Interviewer: The target is ribonuclease VapC from Nitrospirales: MPFVLDSSVAMAWVLPDEANPTLDPLCDRLTHEVAVVPPVWPLEIANVLLVAVKRGRLTAKDVRHLVTEIRALPLEIDSISTERVFDETLALAQKYHLTTYDASYLELAKRRGIPLATLDARLRQACLSAKVTFLPA

The starting nanobody is: QVQLVESGGGLVRTGGSLRLSCAASGSISGIFRTKWYRQAPGLQREWIATIRSFGSTTYASSVEGRFTGSRENEETVYLYLNNLEPEDTAVYYCEVLSFKERADYWGQGTQVTVSS

Modelled complex:
């Protein structure tokens, strides 16, 4: 079963100072499964890397290595997510008090009937309220 | 078919040191990370270290400060075991994850026995 991959989980897999071994089983699933992401996902990842360089957490050389690792992840970008922004995504953002960025992950997981992998506490609470399975449990 | 081979295990006295190696028999494209595990008789497999493709290594609290992981090259990693205790007695396994090959490779393990 595929799962929706939030940027927080992906960054915990690849960033040296965010290592979280409890997330390894989700990472291992991608040898046989695919992660699904909304189109905003690559921009969120790029922004995390940009901020990390500005704050001295990473060098430019580190970013080149991380980009190679991130590009190796077996991802599916869900193009339908863009069409849902002004409809269900906005409605979910209003209902559960999320940013539209976070709501796009919730909308995708809800529409596909698949779990949402996220470390973000607000997004995990929204999953609970919306009856969307979140990972790790 | 590519296989992982752990080596460097053996019998050592308390306080001793060993160097384990994990080597692939051929090329594995796009290695995402290498992990070390151990399994003592009657216990569940325990994660002990993760070695990233560009040098970062993390450790379980049970071994932090005593064990050091390093990457020799694309196909070989080491795990240095220092200040060994009888509780470190186990079969040590390495695991390599490659998303490019969509494969999770495991070795057959190397026995470490720490005598008092």
């Amino acid at each position: 079963m595929p799962f929706v991959l939030d940027s927080s989980v992906a960054m915990a897999w690849v960033l040296p100072d965010e290592a979280n071994p409890t997330l390894d089983p989700l990472c291992d699933r991608l040898t046989h499964e695919v992660a699904v992401v909304p189109p905003v996902w690559p921009l969120e990842i790029a922004n995390v890397l940009l901020v990390a360089v500005k704050r001295g957490r990473l060098t430019a050389k580190d970013v080149r290595h991380l980009v190679t690792e991130i590009r190796a992840l077996p991802l599916e970008i869900d193009s339908i997510s863009t069409e849902r922004v002004f409809d269900e995504t906005l409605a979910l953002a209003q209902k559960y008090h999320l940013t539209t960025y976070d709501a796009s992950y919730l909308e995708l997981a809800k529409r596909r009937g698949i779990p949402l992998a996220t470390l973000d506490a607000r997004l995990r609470q929204a999953c609970l309220s919306a009856k969307v399975t979140f990972l790790p449990a | 078919q590519v296989q992982l081979v752990e080596s460097g295990g053996g019998l050592v006295r308390t306080g001793g040191s060993l160097r384990l190696s994990c080597a692939a028999s051929g090329s594995i494209s796009g290695i995402f990370r290498t992990k070390w595990y151990r399994q003592a008789p009657g216990l569940q497999r325990e994660w002990i270290a993760t070695i990233r493709s560009f040098g970062s290594t993390t450790y379980a609290s049970s071994v932090e400060g005593r064990f050091t992981g390093s990457r020799e090259n694309e196909e070989t990693v080491y795990l240095y075991l220092n200040n060994l205790e009888p509780e470190d007695t186990a079969v040590y396994y390495c695991e390599v994850l490659s998303f490019k090959e969509r494969a999770d490779y495991w070795g057959q393990g190397t026995q470490v026995t720490v005598s008092s």

Every structure and outcome here is a computed prediction, not a laboratory measurement.

Is there any binding benefit from R102A, numbering each chain sequentially?

Designer: None, it's a predicted liability. R102, in the binder's CDR3 loop, hydrogen-bonds to the backbone of target E33. Alanine's side chain can't do that, which may be why the mutant has no reliable placement.

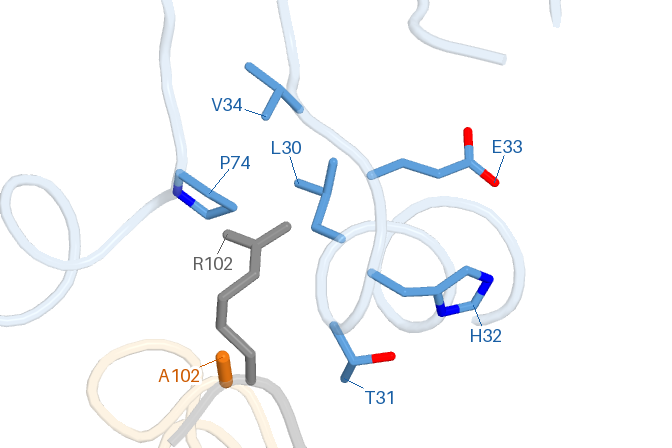
R102A near target T31, E33 and P74, with the old side chain gray, the new one orange and target residues blue. Dashes in these pictures mark polar contacts in a single prediction; some don't hold up in repeat predictions, and the text doesn't count them.

Interviewer: How does R102S+A103P compare with the reference, our best design so far?

Designer: It probably underperforms, and its position is uncertain. Serine is likely too short to reach target E33, while proline constrains the loop where binder A103 grazed target T31. The starting design remains the reference.

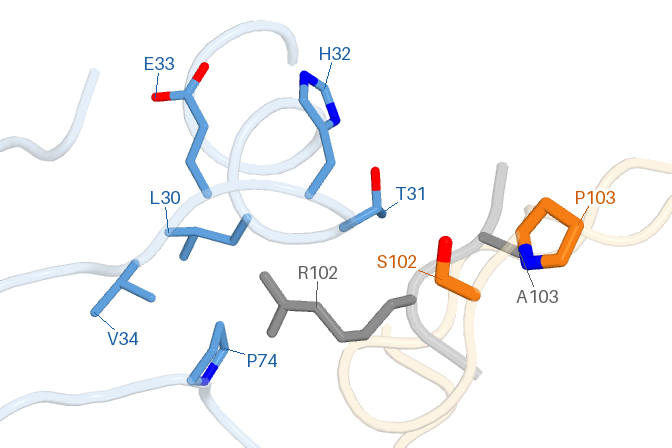
R102S+A103P beside target T31, H32 and E33.

Interviewer: Would you keep F99I or drop it?

Designer: Drop it; predicted binding suffers. F99 in CDR3 rests against a hydrophobic target patch of C27, L30, A72, L73 and P74. With isoleucine, no clear binding mode emerges, suggesting that shape matters as well as hydrophobicity.

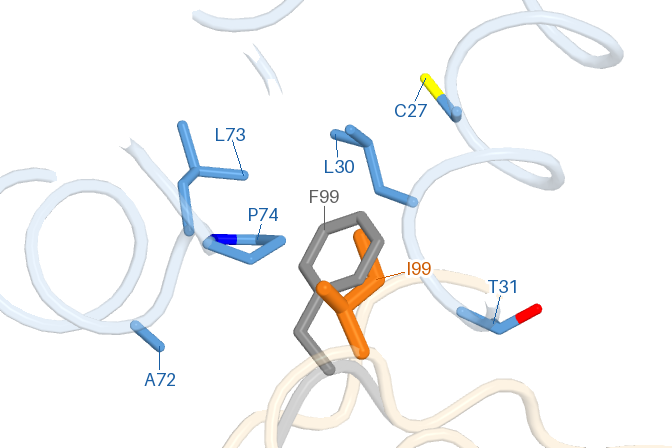
F99I at target C27, L30, A72, L73 and P74.

Interviewer: Would R52Y+S53M be worth adopting?

Designer: Yes, predicted binding improves, and it becomes the reference. In CDR2, R52 formed a salt bridge with target E69 and hydrogen bonds to the backbone of W13 and V14. Tyrosine instead lies against target A19 and D24, hydrogen-bonding to D24. Methionine trades serine's hydrogen bond to target E69 for packing along H65, L66 and E69.

Binder F54 shifts from target H65 and E69 toward V14, L58 and D62, and framework W47 loses target P21. Broader packing may outweigh the lost polar bonds, but neither substitution can be credited alone.

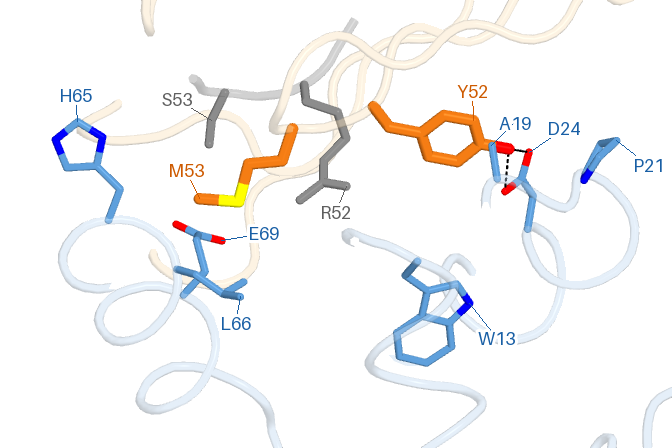
R52Y+S53M among target W13, A19, D24, H65, L66 and E69.

Interviewer: Any benefit from Y52E+F99Y?

Designer: None, it's a large predicted liability, with no dependable pose. Glutamate would put a negative charge near target D24, and tyrosine adds a hydroxyl at the hydrophobic patch. Either could be responsible.

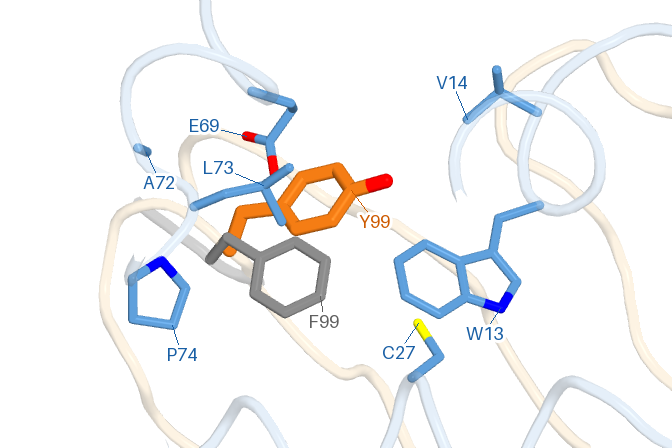
F99Y, laid onto the earlier design's pose, near target C27, E69, A72 and L73.

Interviewer: How does L97F+F99R compare with the reference?

Designer: It probably falls far short. Binder L97 only brushes target C27, D28 and T31, and a ring might not fit there. Arginine brings charge to the nonpolar surface that binder F99 covered. The mutant can't be placed reliably, so both explanations are inferences.

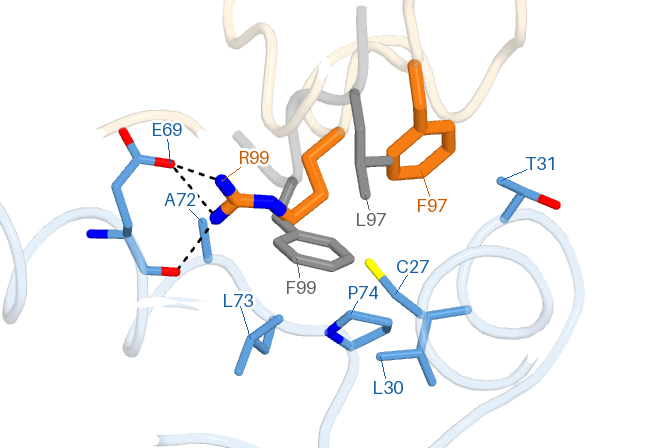
L97F+F99R near target C27, L30, T31 and L73.

Interviewer: Keep or drop R33Y+K35R?

Designer: Drop it; predicted binding suffers badly. In CDR1, R33 and K35 form salt bridges with target D28 and D24, respectively. Tyrosine removes one charge and arginine reshapes the other, which may explain why no convincing complex appears.

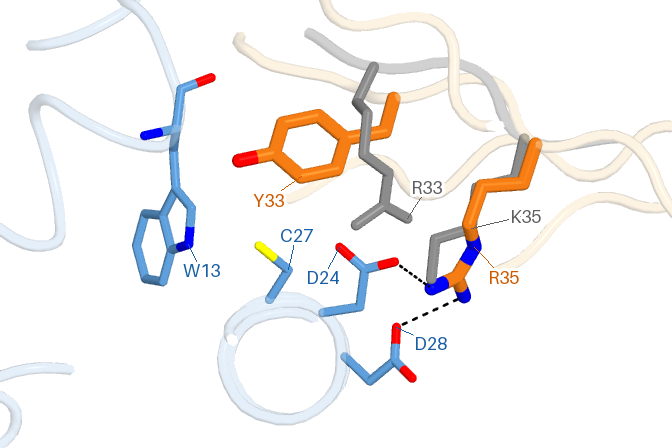
R33Y+K35R facing target D24, C27 and D28.

Interviewer: Would S98R+F99Y be worth keeping?

Designer: No, modelled binding declines sharply, and the pose becomes uncertain. Binder S98 only skims target E69, so arginine might pair with that acid, but nothing shows it does. F99Y appears in another poor mutant here, though again not alone.

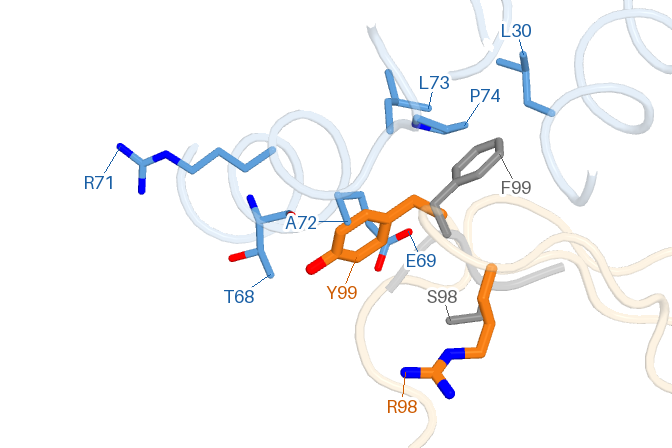
S98R+F99Y, laid onto the earlier design's pose, near target E69, R71, A72 and L73.

Interviewer: Does F54L bring any benefit?

Designer: Yes, a large predicted benefit, making it the new reference. Leucine keeps target D62 and L66 while giving up V14 and L58. Elsewhere, binder F32 gains target L73, binder W47 regains target P21, and binder T50 hydrogen-bonds to target D24, which loses its salt bridge with binder K35. The smaller side chain may let the whole nanobody sit better.

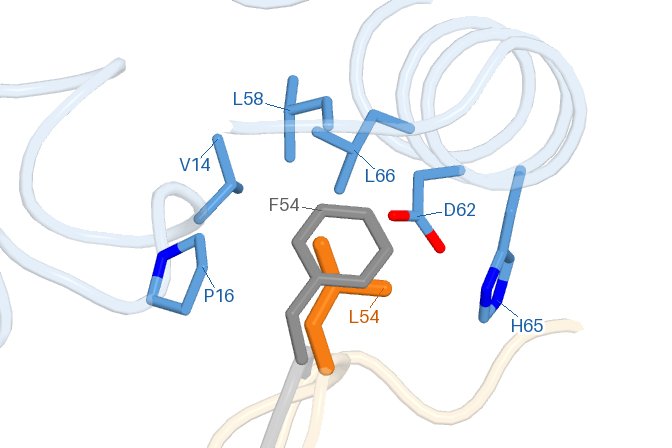
F54L among target V14, L58, D62 and L66.

Interviewer: How do you rate R33M+F99L against that reference?

Designer: It probably outperforms it, so both substitutions carry forward. Methionine exchanges the salt bridge to target D28 for contact with D24 and C27. Leucine retains target C27, L30 and L73 but releases A72 and P74. Binder L54 picks up target P16 and binder L97 meets target D28, although binder E95 now sits near that like-charged aspartate.

Nonpolar coverage around target C27 may be the advantage. Leucine branches farther from the backbone than isoleucine and may fit better, but its effect isn't isolated.

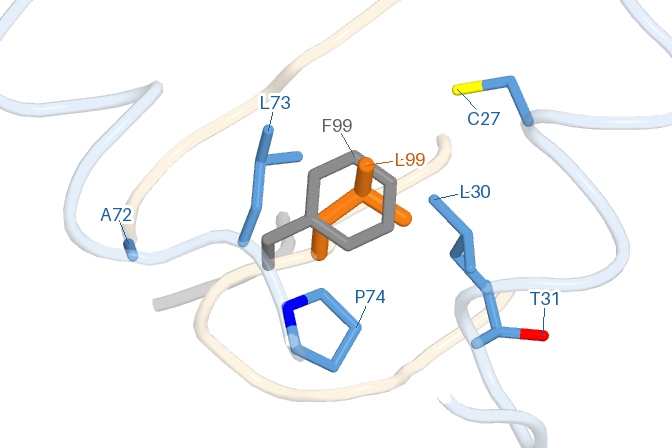
F99L against target C27, L30 and L73.

Interviewer: Would you keep E101Q?

Designer: Either way; predicted binding hardly shifts. Neither side chain makes a lasting target contact from this CDR3 position. The reference keeps E101.

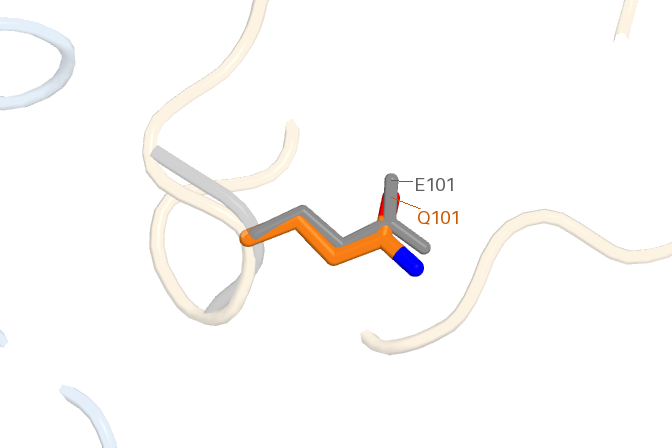
E101Q, with no target residue close enough to draw.

Interviewer: Is Y52I+L54F worth adopting?

Designer: No, expected binding declines steeply, with no trustworthy placement. Isoleucine can't make tyrosine's hydrogen bond to target D24, and restoring phenylalanine near target D62 and L66 reverses a strongly favorable substitution.

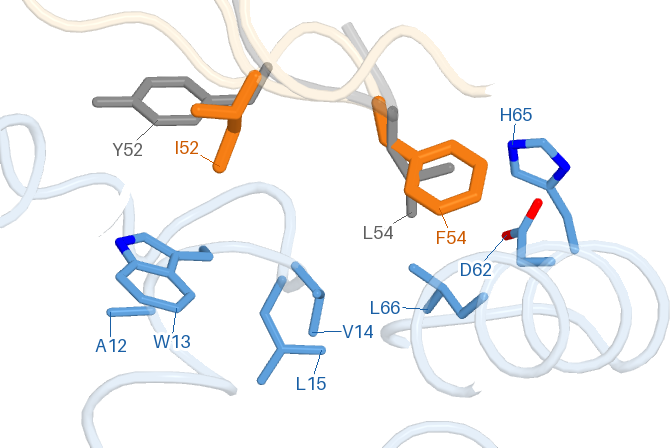
Y52I+L54F near target W13, V14, D62 and L66.

Interviewer: Any gain from F32L+L99F?

Designer: None, it's a major predicted liability. F32 in CDR1 spans target W13, V14, C27, E69 and L73, and leucine no longer reaches C27 or L73. Binder F99 adds target T31 and A72, while binder K100 loses A72. The backbone of binder G30 gains a hydrogen bond to target E69. The ring at 99 apparently can't replace the one at 32.

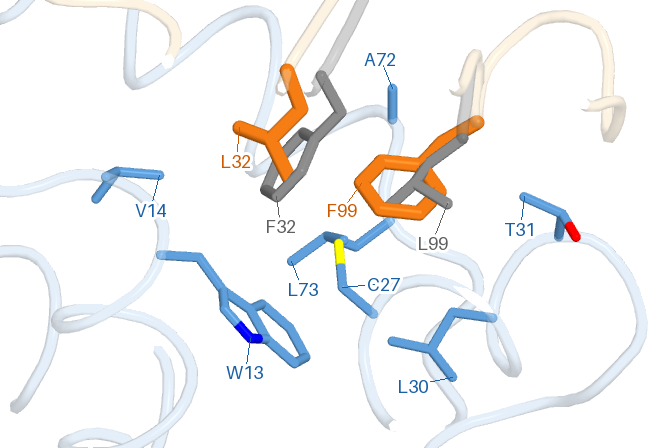
F32L+L99F among target W13, V14, C27, L30 and L73.

Interviewer: How does F32L+Y52I measure up?

Designer: It probably underperforms the reference by a wide margin. Binder L32 retains only target E69, and I52 leaves target A19 and D24 for V14 and P16. Binder M33 loses target D24 and C27, and binder M53 loses target L66. A new hydrogen bond from binder S56 to the backbone of target P16 seems too little compensation.

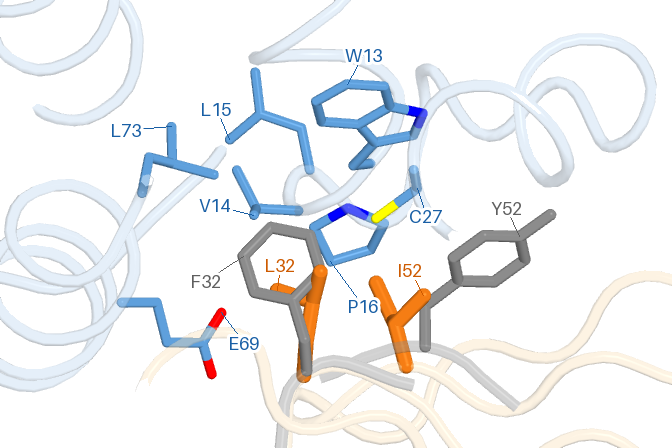
F32L+Y52I near target V14, P16, C27 and E69.

Interviewer: Keep or drop L54H+D104Q?

Designer: Drop it; computed binding suffers. The more polar histidine leaves target D62 and L66, lying against V14, L15 and P16. Glutamine in CDR3 makes firmer contact with target T31, but binder L99 loses target L73. The lost hydrophobic contacts may be the cost.

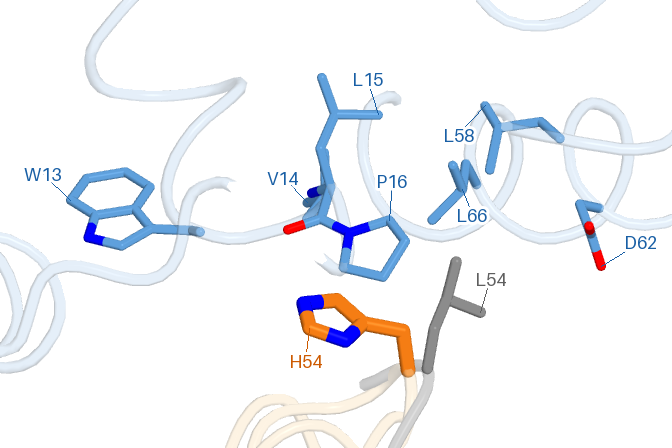
L54H among target V14, L15, P16, D62 and L66.

Interviewer: Would G30R+D104F be worth keeping?

Designer: No, predicted binding declines. Binder G30 scarcely met target E69, whereas arginine forms a salt bridge with it and contacts T68. Phenylalanine covers target D28 and T31, where aspartate only grazed T31. However, binder F32, L54 and L97 lose target L73, P16 and D28, respectively. The local gains may disturb the overall fit.

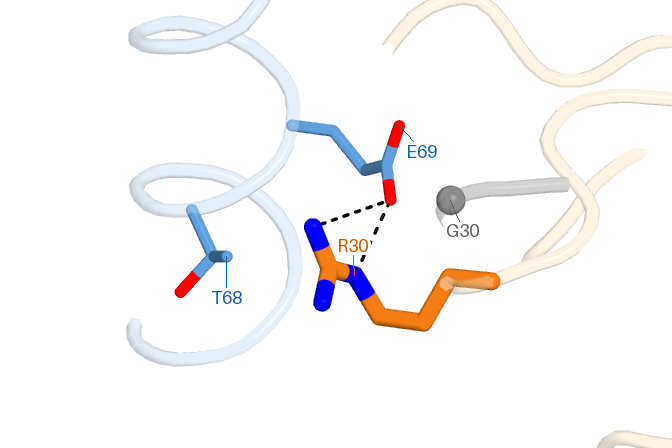
G30R beside target T68 and E69.

Interviewer: Any benefit from G30R+L99S?

Designer: None, it's a severe predicted liability, and no pose is well supported. Small, polar serine likely leaves target C27, L30 and L73 uncovered, though G30R may share the blame.

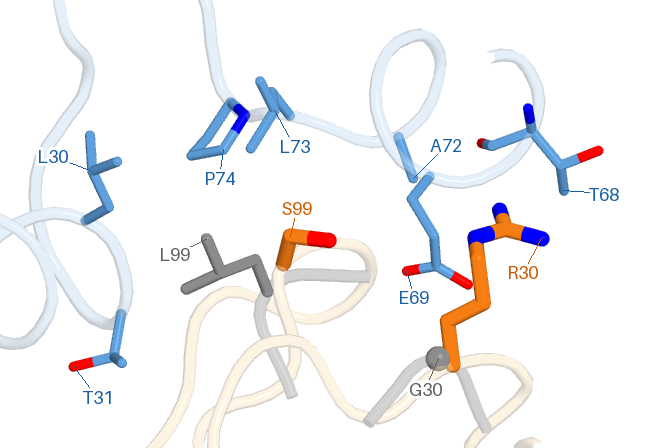
G30R+L99S near target L30, T68, E69 and L73.

Interviewer: Which design is best overall?

Designer: The one carrying R33M+R52Y+S53M+F54L+F99L. It is predicted to bind far better than the start, with a confidently modelled interface. Its sequence is: QVQLVESGGGLVRTGGSLRLSCAASGSISGIFMTKWYRQAPGLQREWIATIYMLGSTTYASSVEGRFTGSRENEETVYLYLNNLEPEDTAVYYCEVLSLKERADYWGQGTQVTVSS

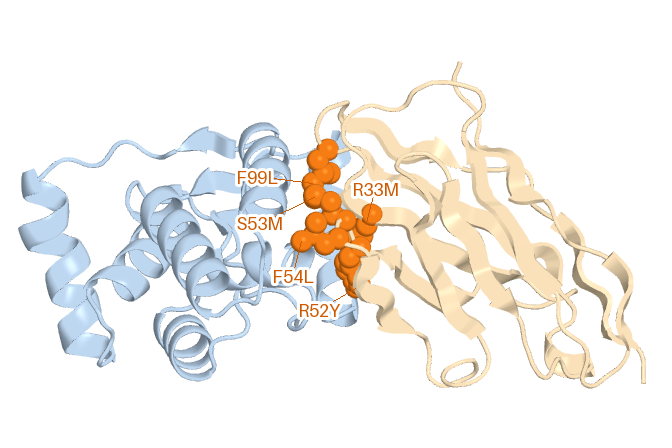
The whole final complex, with the target pale blue, the binder pale orange and side chains that differ from the start as orange spheres.

Interviewer: What does this target want from a binder?

Designer: The predictions favor well-fitted hydrophobic contacts. Aromatic F32 spans target W13, V14, C27 and L73, with binder M33 and L99 extending the coverage around C27. In CDR2, they favor a long nonpolar M53 along target H65, L66 and E69, and leucine over phenylalanine at 54, the only gain traced to a single substitution. Hydrogen bonds complete the interface, from binder T50 and Y52 to target D24 and from binder R102 to the backbone of target E33.

They disfavor shortening binder R102 or putting isoleucine at 99. Judging from paired substitutions, they also disfavor polar or charged residues at 99, removing the rings at 32 and 52, and adding bulk at 30 and 104 at the expense of existing contacts.